# Designing a nanobody against a Streptomyces DUF6907 protein

The target is a DUF6907 domain-containing protein from Streptomyces.

Target sequence: MSARTVTVHTVDHGDVTIPEPSWCVEEHTFEAYRVDIQHTGPDLVLTVPAEGDVVPVFTAAIVKRPFSPQDPRTLVQLEVDEWRSFDAAGLDALAASLVEHAATLRKLARELSVLQEADQ

Starting nanobody, numbered sequentially along the chain: QVQLQESGGGLVQPGGSLRLSCAASGSDASSLTMGWYRQPPGKQREWVATILPLGGALYADSVKGRFAISRDNAKNTVYLQMNDLKPEDTAVYYCNAWIGKEKSWGQGTQVTVSS

Backbone model:
């Protein structure tokens, strides 16, 4: 796969040309600050039954902020902040969902390891 | 974008069985969370069953033990086997699929359980 690049117009550093990972679905046109440039992959939504419906419990996406002072590596971001209420049957159903989701997260961790090696 | 088409609804006596099908087209549905909801007459749509991408099946309490959700990836189709049907199961049954954070819906199939 040939390397693709993207040029992002930033206020603080002008036009910045960077590699575009194949997994990125962001449309990069403008950022105020170079440090905020982020590549983001598609959302992976892990659902559970709760409160009479099926709802997201985790939303995961592959990300990279190449100029981040904290961590410029390829990572996975995960959203987990929703409060929900369960009765006993609901907790049993939640547990069944989480068993499958654990397998999904382990697969994602293996994929992330490959991407992090490619960063080097 | 996925298109969903339900089929298999009809009129059945109490205690009978029906099998609903949800055929997906326009995209491979084998890795999607898919499920069934129903809307009884004069009531809000309620969740019935879900099949997760790795095959995990989840059921609402009202149908547990009587309904079974399954998937045939070769046919890109999800099924709902409904056994021991009761008048309370009368509803329009809808299939759905999660595409990212959005749900895609079929048009529904009527199930009527009546003497």

All structures and binding changes here are computed predictions, not laboratory measurements.

1. Would G100L with K101R, both in the binder's CDR3, count as affinity maturation? The starting nanobody is our parent sequence, and the model cannot place it confidently on the target, so neither residue has known contacts. Prediction: no, the pair erodes affinity. The mutant is just as hard to place, leaving no contacts to explain the drop.

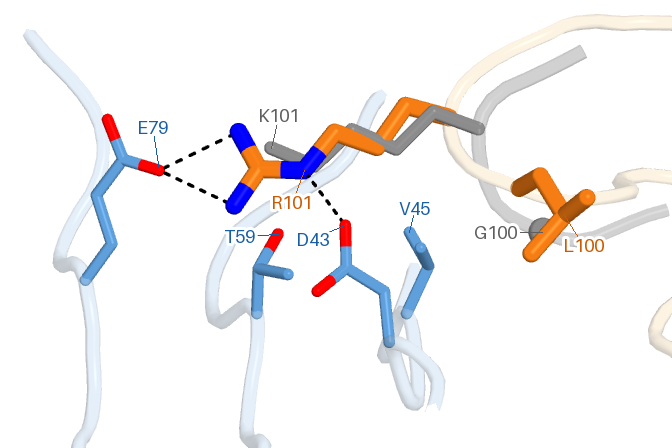
G100L and K101R with target D43, V45, T59 and E79; close-ups show old side chains in gray, new ones in orange and target residues in blue. Here and below, any dashes link polar atoms that lie close in one sampled model; the text follows the consensus of the predictions, so the two can differ.

2. Are T33S in CDR1 and L54I in CDR2 likely to make the binder stickier? Neither original residue has a reliable partner on the target. Prediction: no, likely less sticky. Both substitutions are conservative, but the pose remains uncertain and their effects cannot be separated.

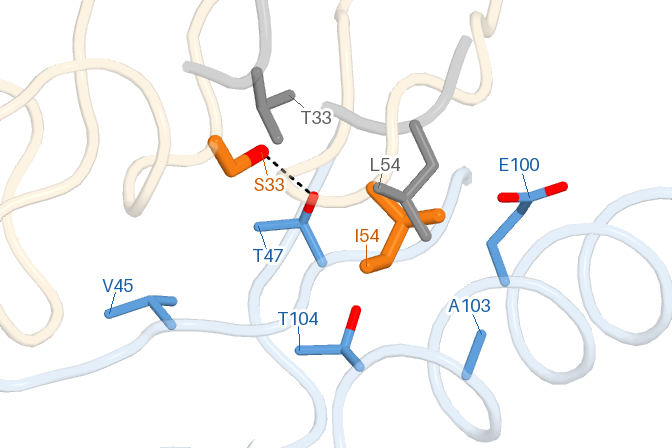
T33S and L54I with target V45, T47, E100, A103 and T104.

3. Is binding impaired by D28F, which trades an acid for an aromatic ring in CDR1? What D28 touches is unknown. Prediction: no, it is preserved at about the same level. No trustworthy pose emerges, and the parent sequence stays as it is.

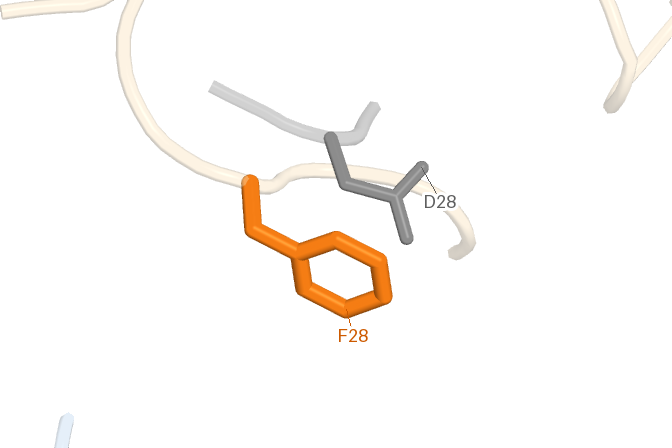
D28F, with the old binder laid onto the new pose and no target residue close enough to draw.

4. Does L52I push affinity up or down? L52 sits in CDR2, with no contacts we can rely on. Prediction: down. Isoleucine moves the side chain's branch closer to the backbone, but without a dependable pose the cause is unclear.

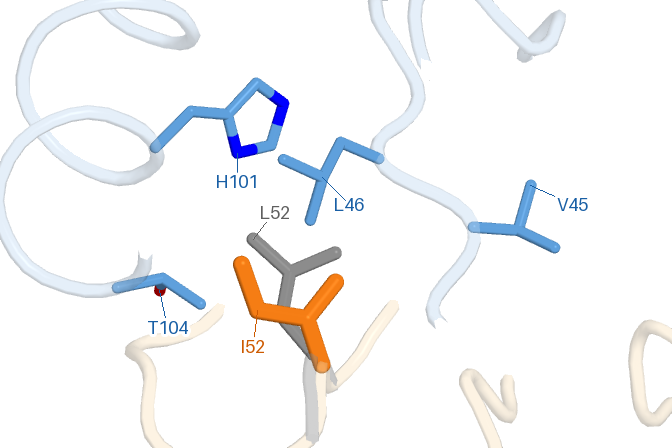
L52I with target V45, L46, H101 and T104, the old binder laid onto the new pose.

5. What affinity change is expected from L58P in CDR2 plus K103E in CDR3? Neither residue can be assigned a target contact. Prediction: a decrease. The mutant also lacks a convincing pose. Proline restricts the backbone and glutamate reverses a charge, so either could be responsible.

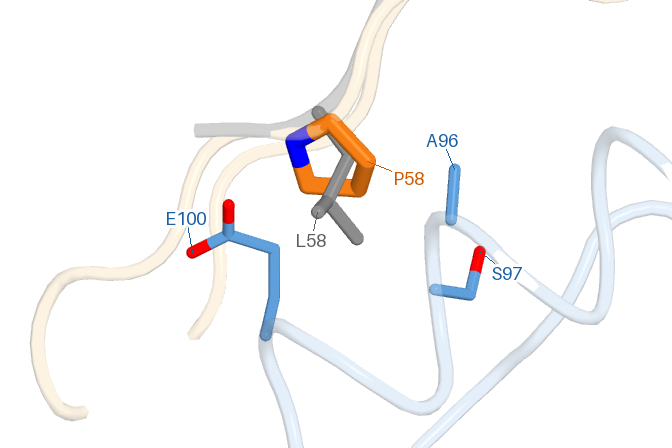
L58P with target A96, S97 and E100, the old binder laid onto the new pose.

6. Would L52D be an affinity-maturing substitution? It puts a short acid in place of the CDR2 leucine, whose partners are unknown. Prediction: yes, it matures affinity. A credible pose appears, with D52 resting against target L46 and T104 and hydrogen bonding to T104. That bond, which neither a leucine nor an isoleucine side chain can make, plausibly anchors the loop. This mutant becomes the parent sequence.

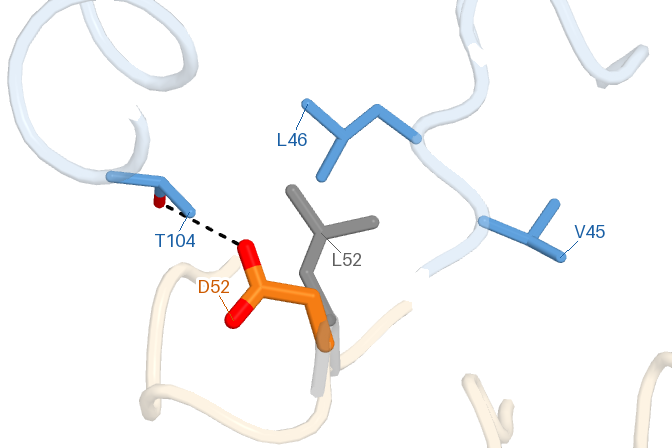
L52D with target V45, L46 and T104, the old binder laid onto the new pose.

7. Is T50A likely to make the binder stickier? T50, in CDR2, only grazes the target's strand residues T47 and V54. Prediction: no, likely less sticky. Alanine still brushes T47 but no longer reaches V54. So small a change in contacts explains little, though threonine may also help support the loop.

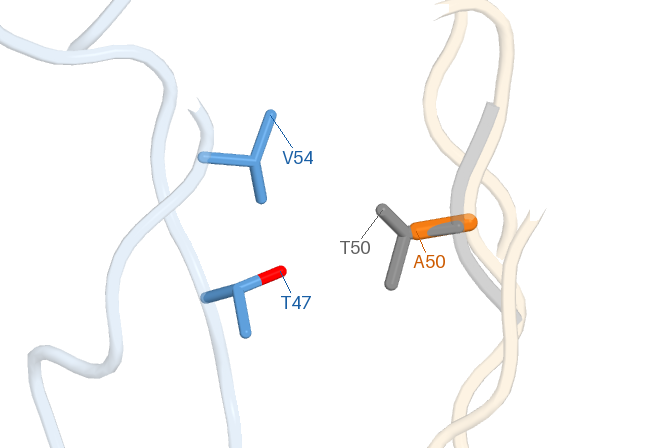
T50A with target T47 and V54.

8. Is binding impaired by G56L? This CDR2 glycine lightly touches E100 and T104 on a target helix. Prediction: yes, severely impaired. The model can no longer settle on a pose. There may be no room for a side chain so near the helix, or the loop may need a backbone shape that glycine adopts most easily.

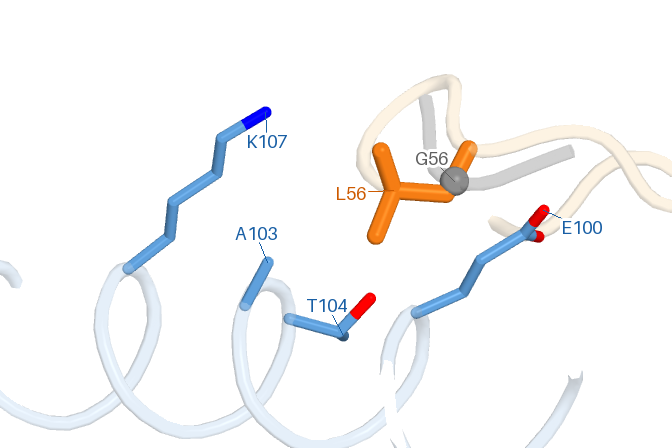
G56L with target E100, A103, T104 and K107.

9. Do D52G and G56P together push affinity up or down? D52 contacts target L46 and hydrogen bonds to T104, while G56 skims E100 and T104. Prediction: down, a long way. The pose becomes unreliable. This mutant both removes the hydrogen-bonding side chain and stiffens the loop, and we cannot divide the cost between them.

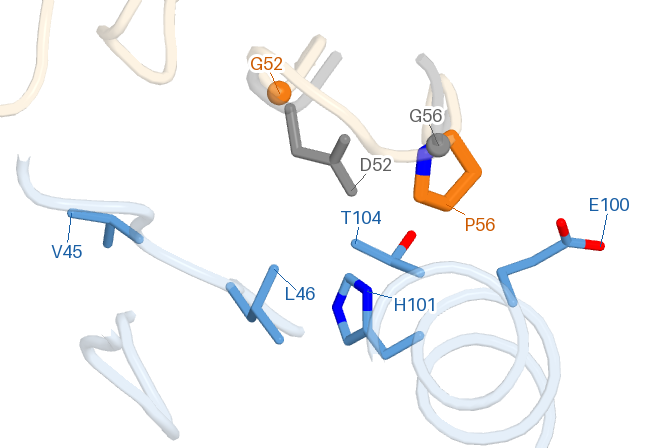
D52G and G56P with target V45, L46, E100, H101 and T104.

10. What is the expected affinity change for T33G? In CDR1, T33 lies against target V45 and hydrogen bonds to its backbone. Prediction: a large decrease. No dependable pose remains. Threonine offers a hydroxyl for the strand's backbone and a methyl for nonpolar packing, and losing both probably removes an anchor.

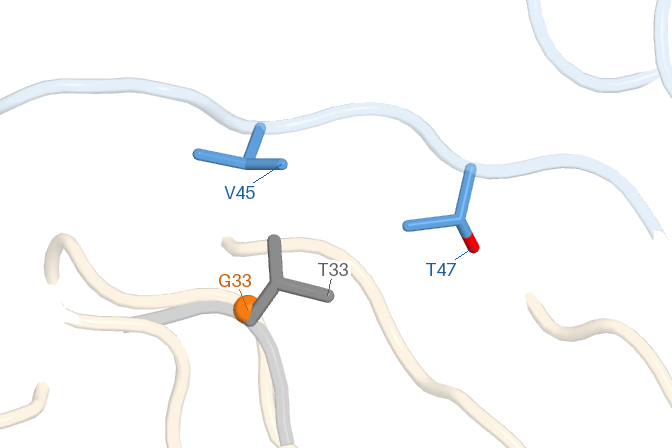
T33G with target V45 and T47.

11. Would G56F count as affinity maturation? It adds an aromatic ring where glycine just brushes target E100 and T104. Prediction: no, it erodes affinity sharply. As with leucine, the binder cannot be placed with confidence, which again suggests tight space or a loop that depends on glycine.

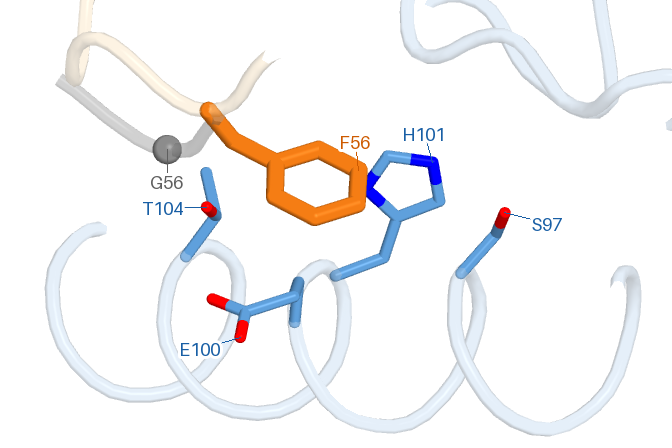
G56F with target S97, E100, H101 and T104.

12. Is S31T likely to make the binder stickier? S31, in CDR1, leans on P42 in a target loop. Prediction: no, likely unchanged. Threonine makes the same contact, so its extra methyl seems to add nothing useful. The parent sequence keeps serine.

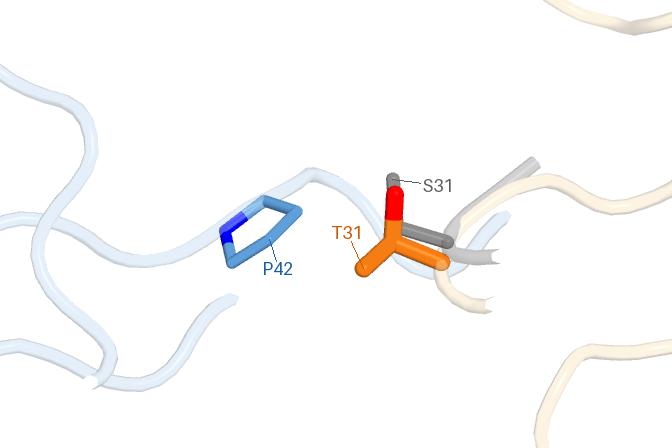
S31T with target P42.

13. Is binding impaired by L54Y? The binder's L54 nestles among target L44, T104, K107 and L108, and its backbone hydrogen bonds to K107. Prediction: not at all; it is enhanced. Tyrosine retains all of this and adds a hydrogen bond to target E111. Its ring probably suits the nonpolar patch between strand and helix while carrying a hydroxyl out to the acid. L54Y joins the parent sequence.

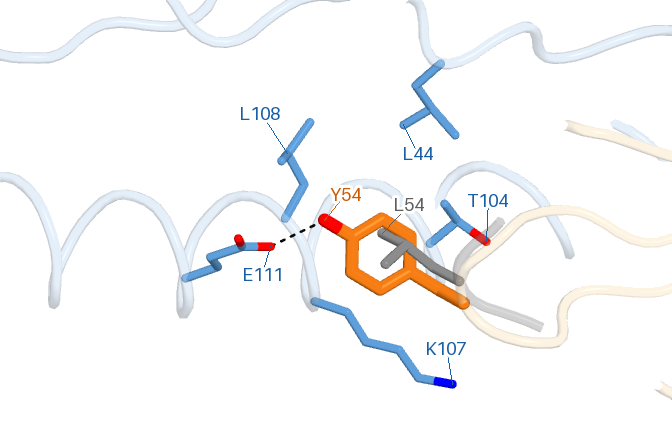
L54Y with target L44, T104, K107, L108 and E111.

14. Does A57T move affinity up or down? A57, in CDR2, hydrogen bonds to target E100 through its backbone. Prediction: neither direction, it seems. Threonine keeps that bond, presumably because it does not involve the side chain, and is not carried forward.

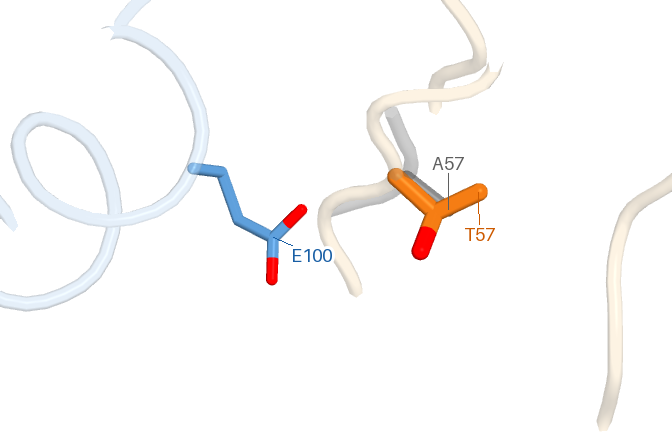
A57T with target E100.

15. What affinity change is expected for Y54H? The binder's Y54 sits against target L44, T104, K107 and L108, with hydrogen bonds to K107 and E111. Prediction: a large decrease. Histidine preserves the hydrogen bonds and touches T104, K107 and E111, but loses L44 and L108. Packing against those leucines appears to matter more than reaching E111, and a smaller, more polar ring fails to supply it.

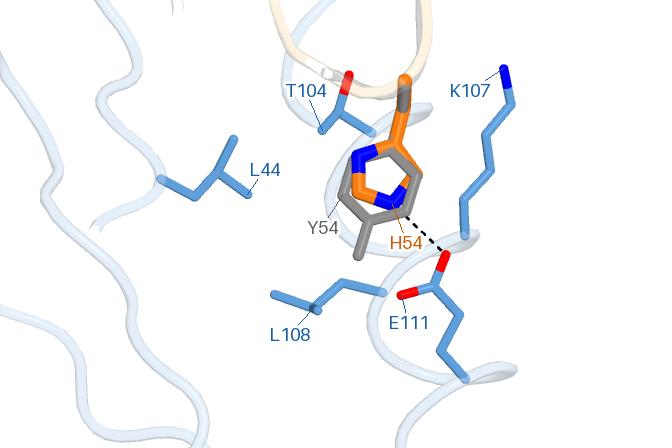
Y54H with target L44, T104, K107, L108 and E111.

16. Would D28F with W98F be considered affinity-maturing? D28 has no consistent target contact, while W98 in CDR3 covers target V45, T47, V54 and P56. Prediction: yes, the pair matures affinity. F98 covers the same residues, and F28 now meets target W23, V25 and P42. The binder's framework W47 gains contact with target D53 and a backbone-to-backbone hydrogen bond with target G52, while binder K101 leaves target P56. The new nonpolar packing at F28 is a plausible contributor, but D28F alone was neutral in the earlier, poorly placed binder, so neither substitution can take the credit. Both enter the parent sequence.

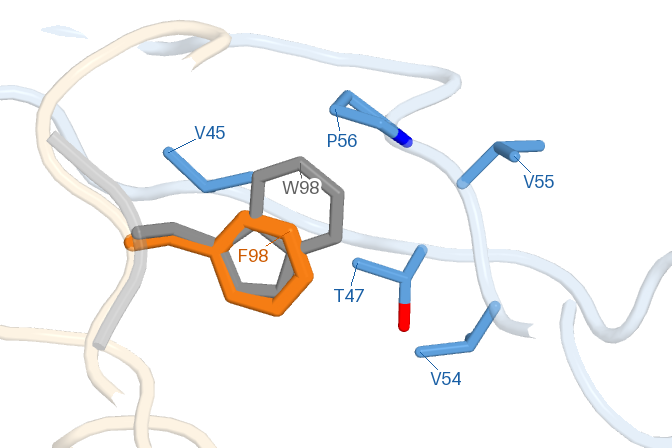
W98F with target V45, T47, V54, V55 and P56.

17. Is F98V likely to make the binder stickier? F98 spans target V45, T47, V54 and P56. Prediction: no, likely far less sticky. Valine reaches only V45, and the binder's T33 stops packing against that residue too. Valine is probably too small for this broad, mostly nonpolar surface, at least with no other change to compensate.

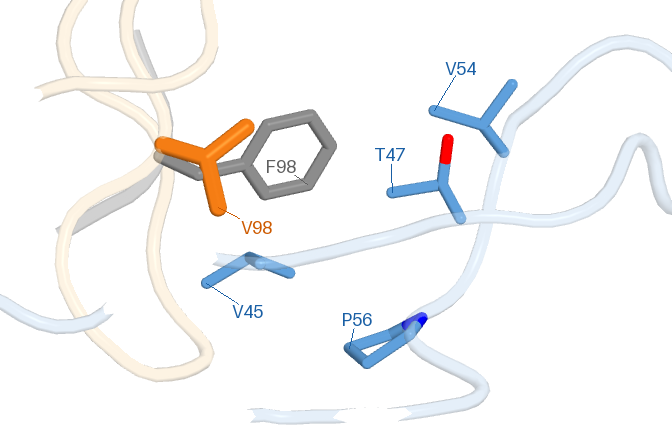
F98V with target V45, T47, V54 and P56.

18. Is binding impaired by Y54Q? The tyrosine bridges target L44 and the helix residues T104, K107, L108 and E111. Prediction: yes, heavily impaired. Glutamine holds on to T104 and K107, including the backbone hydrogen bond, but gives up L44, L108 and E111. Histidine also lost both leucines, which strengthens the case that this position needs hydrophobic bulk.

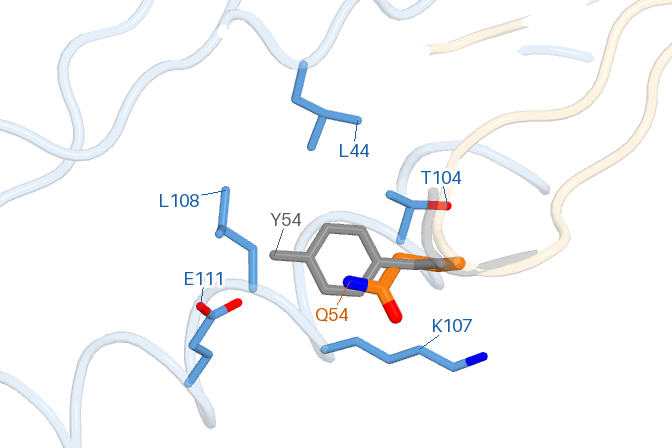
Y54Q with target L44, T104, K107, L108 and E111.

19. Do A57M and F98I together push affinity up or down? In the current parent sequence, A57 makes only faint contact with target E100, and F98 lies across target V45, T47, V54 and P56. Prediction: neither direction, it seems. Like valine, I98 touches only V45, and binder T33 loses its packing there. However, M57 forms a backbone hydrogen bond to target E100, and binder K103 bonds to the backbone of target V54. These gains may offset the losses, or isoleucine may simply fit better than valine. The parent sequence is retained.

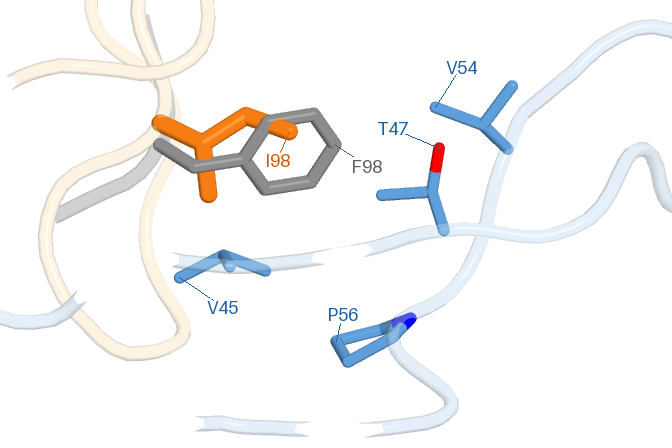
F98I with target V45, T47, V54 and P56.

The best design overall is mutant 16, which carries D28F, L52D, L54Y and W98F. It is predicted to bind far better than the starting nanobody, with moderate confidence in the modelled interface.

Final sequence: QVQLQESGGGLVQPGGSLRLSCAASGSFASSLTMGWYRQPPGKQREWVATIDPYGGALYADSVKGRFAISRDNAKNTVYLQMNDLKPEDTAVYYCNAFIGKEKSWGQGTQVTVSS

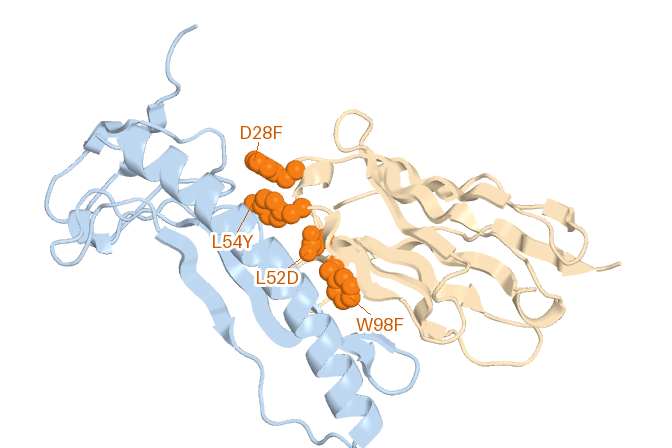
The final complex, with the target in pale blue, the binder in pale orange and side chains that differ from the start as orange spheres.

So what does this target want? Where its strand meets its helix, the predictions favor a short hydrogen-bonding side chain at binder position 52, with aspartate engaging target T104. At binder position 54 they favor tyrosine, which packs against target L44 and L108 while reaching E111. Glycine is preferred at binder position 56, next to the helix.

Along the target's strands, the predictions favor threonine at binder position 33 for the backbone of V45, and an aromatic ring at position 98 to cover V45, T47, V54 and P56. Phenylalanine at 98 is favored in combination with binder F28, which lies against target W23, V25 and P42.

The model also shows supporting contacts whose individual worth is untested. Binder Y37 hydrogen bonds to target D53, and binder W47 lies against target P49, D53 and V54. Binder P53 touches target L44, and binder L58 meets target S97 and E100. The binder's K101 and K103 form salt bridges with target E79 and D53, respectively.

In the binder, the predictions argue against bulky residues at 56, histidine or glutamine at 54, leucine or isoleucine at 52, glycine at 33, alanine at 50 and valine at 98. Threonine at 31 or 57 is tolerated but brings no expected gain.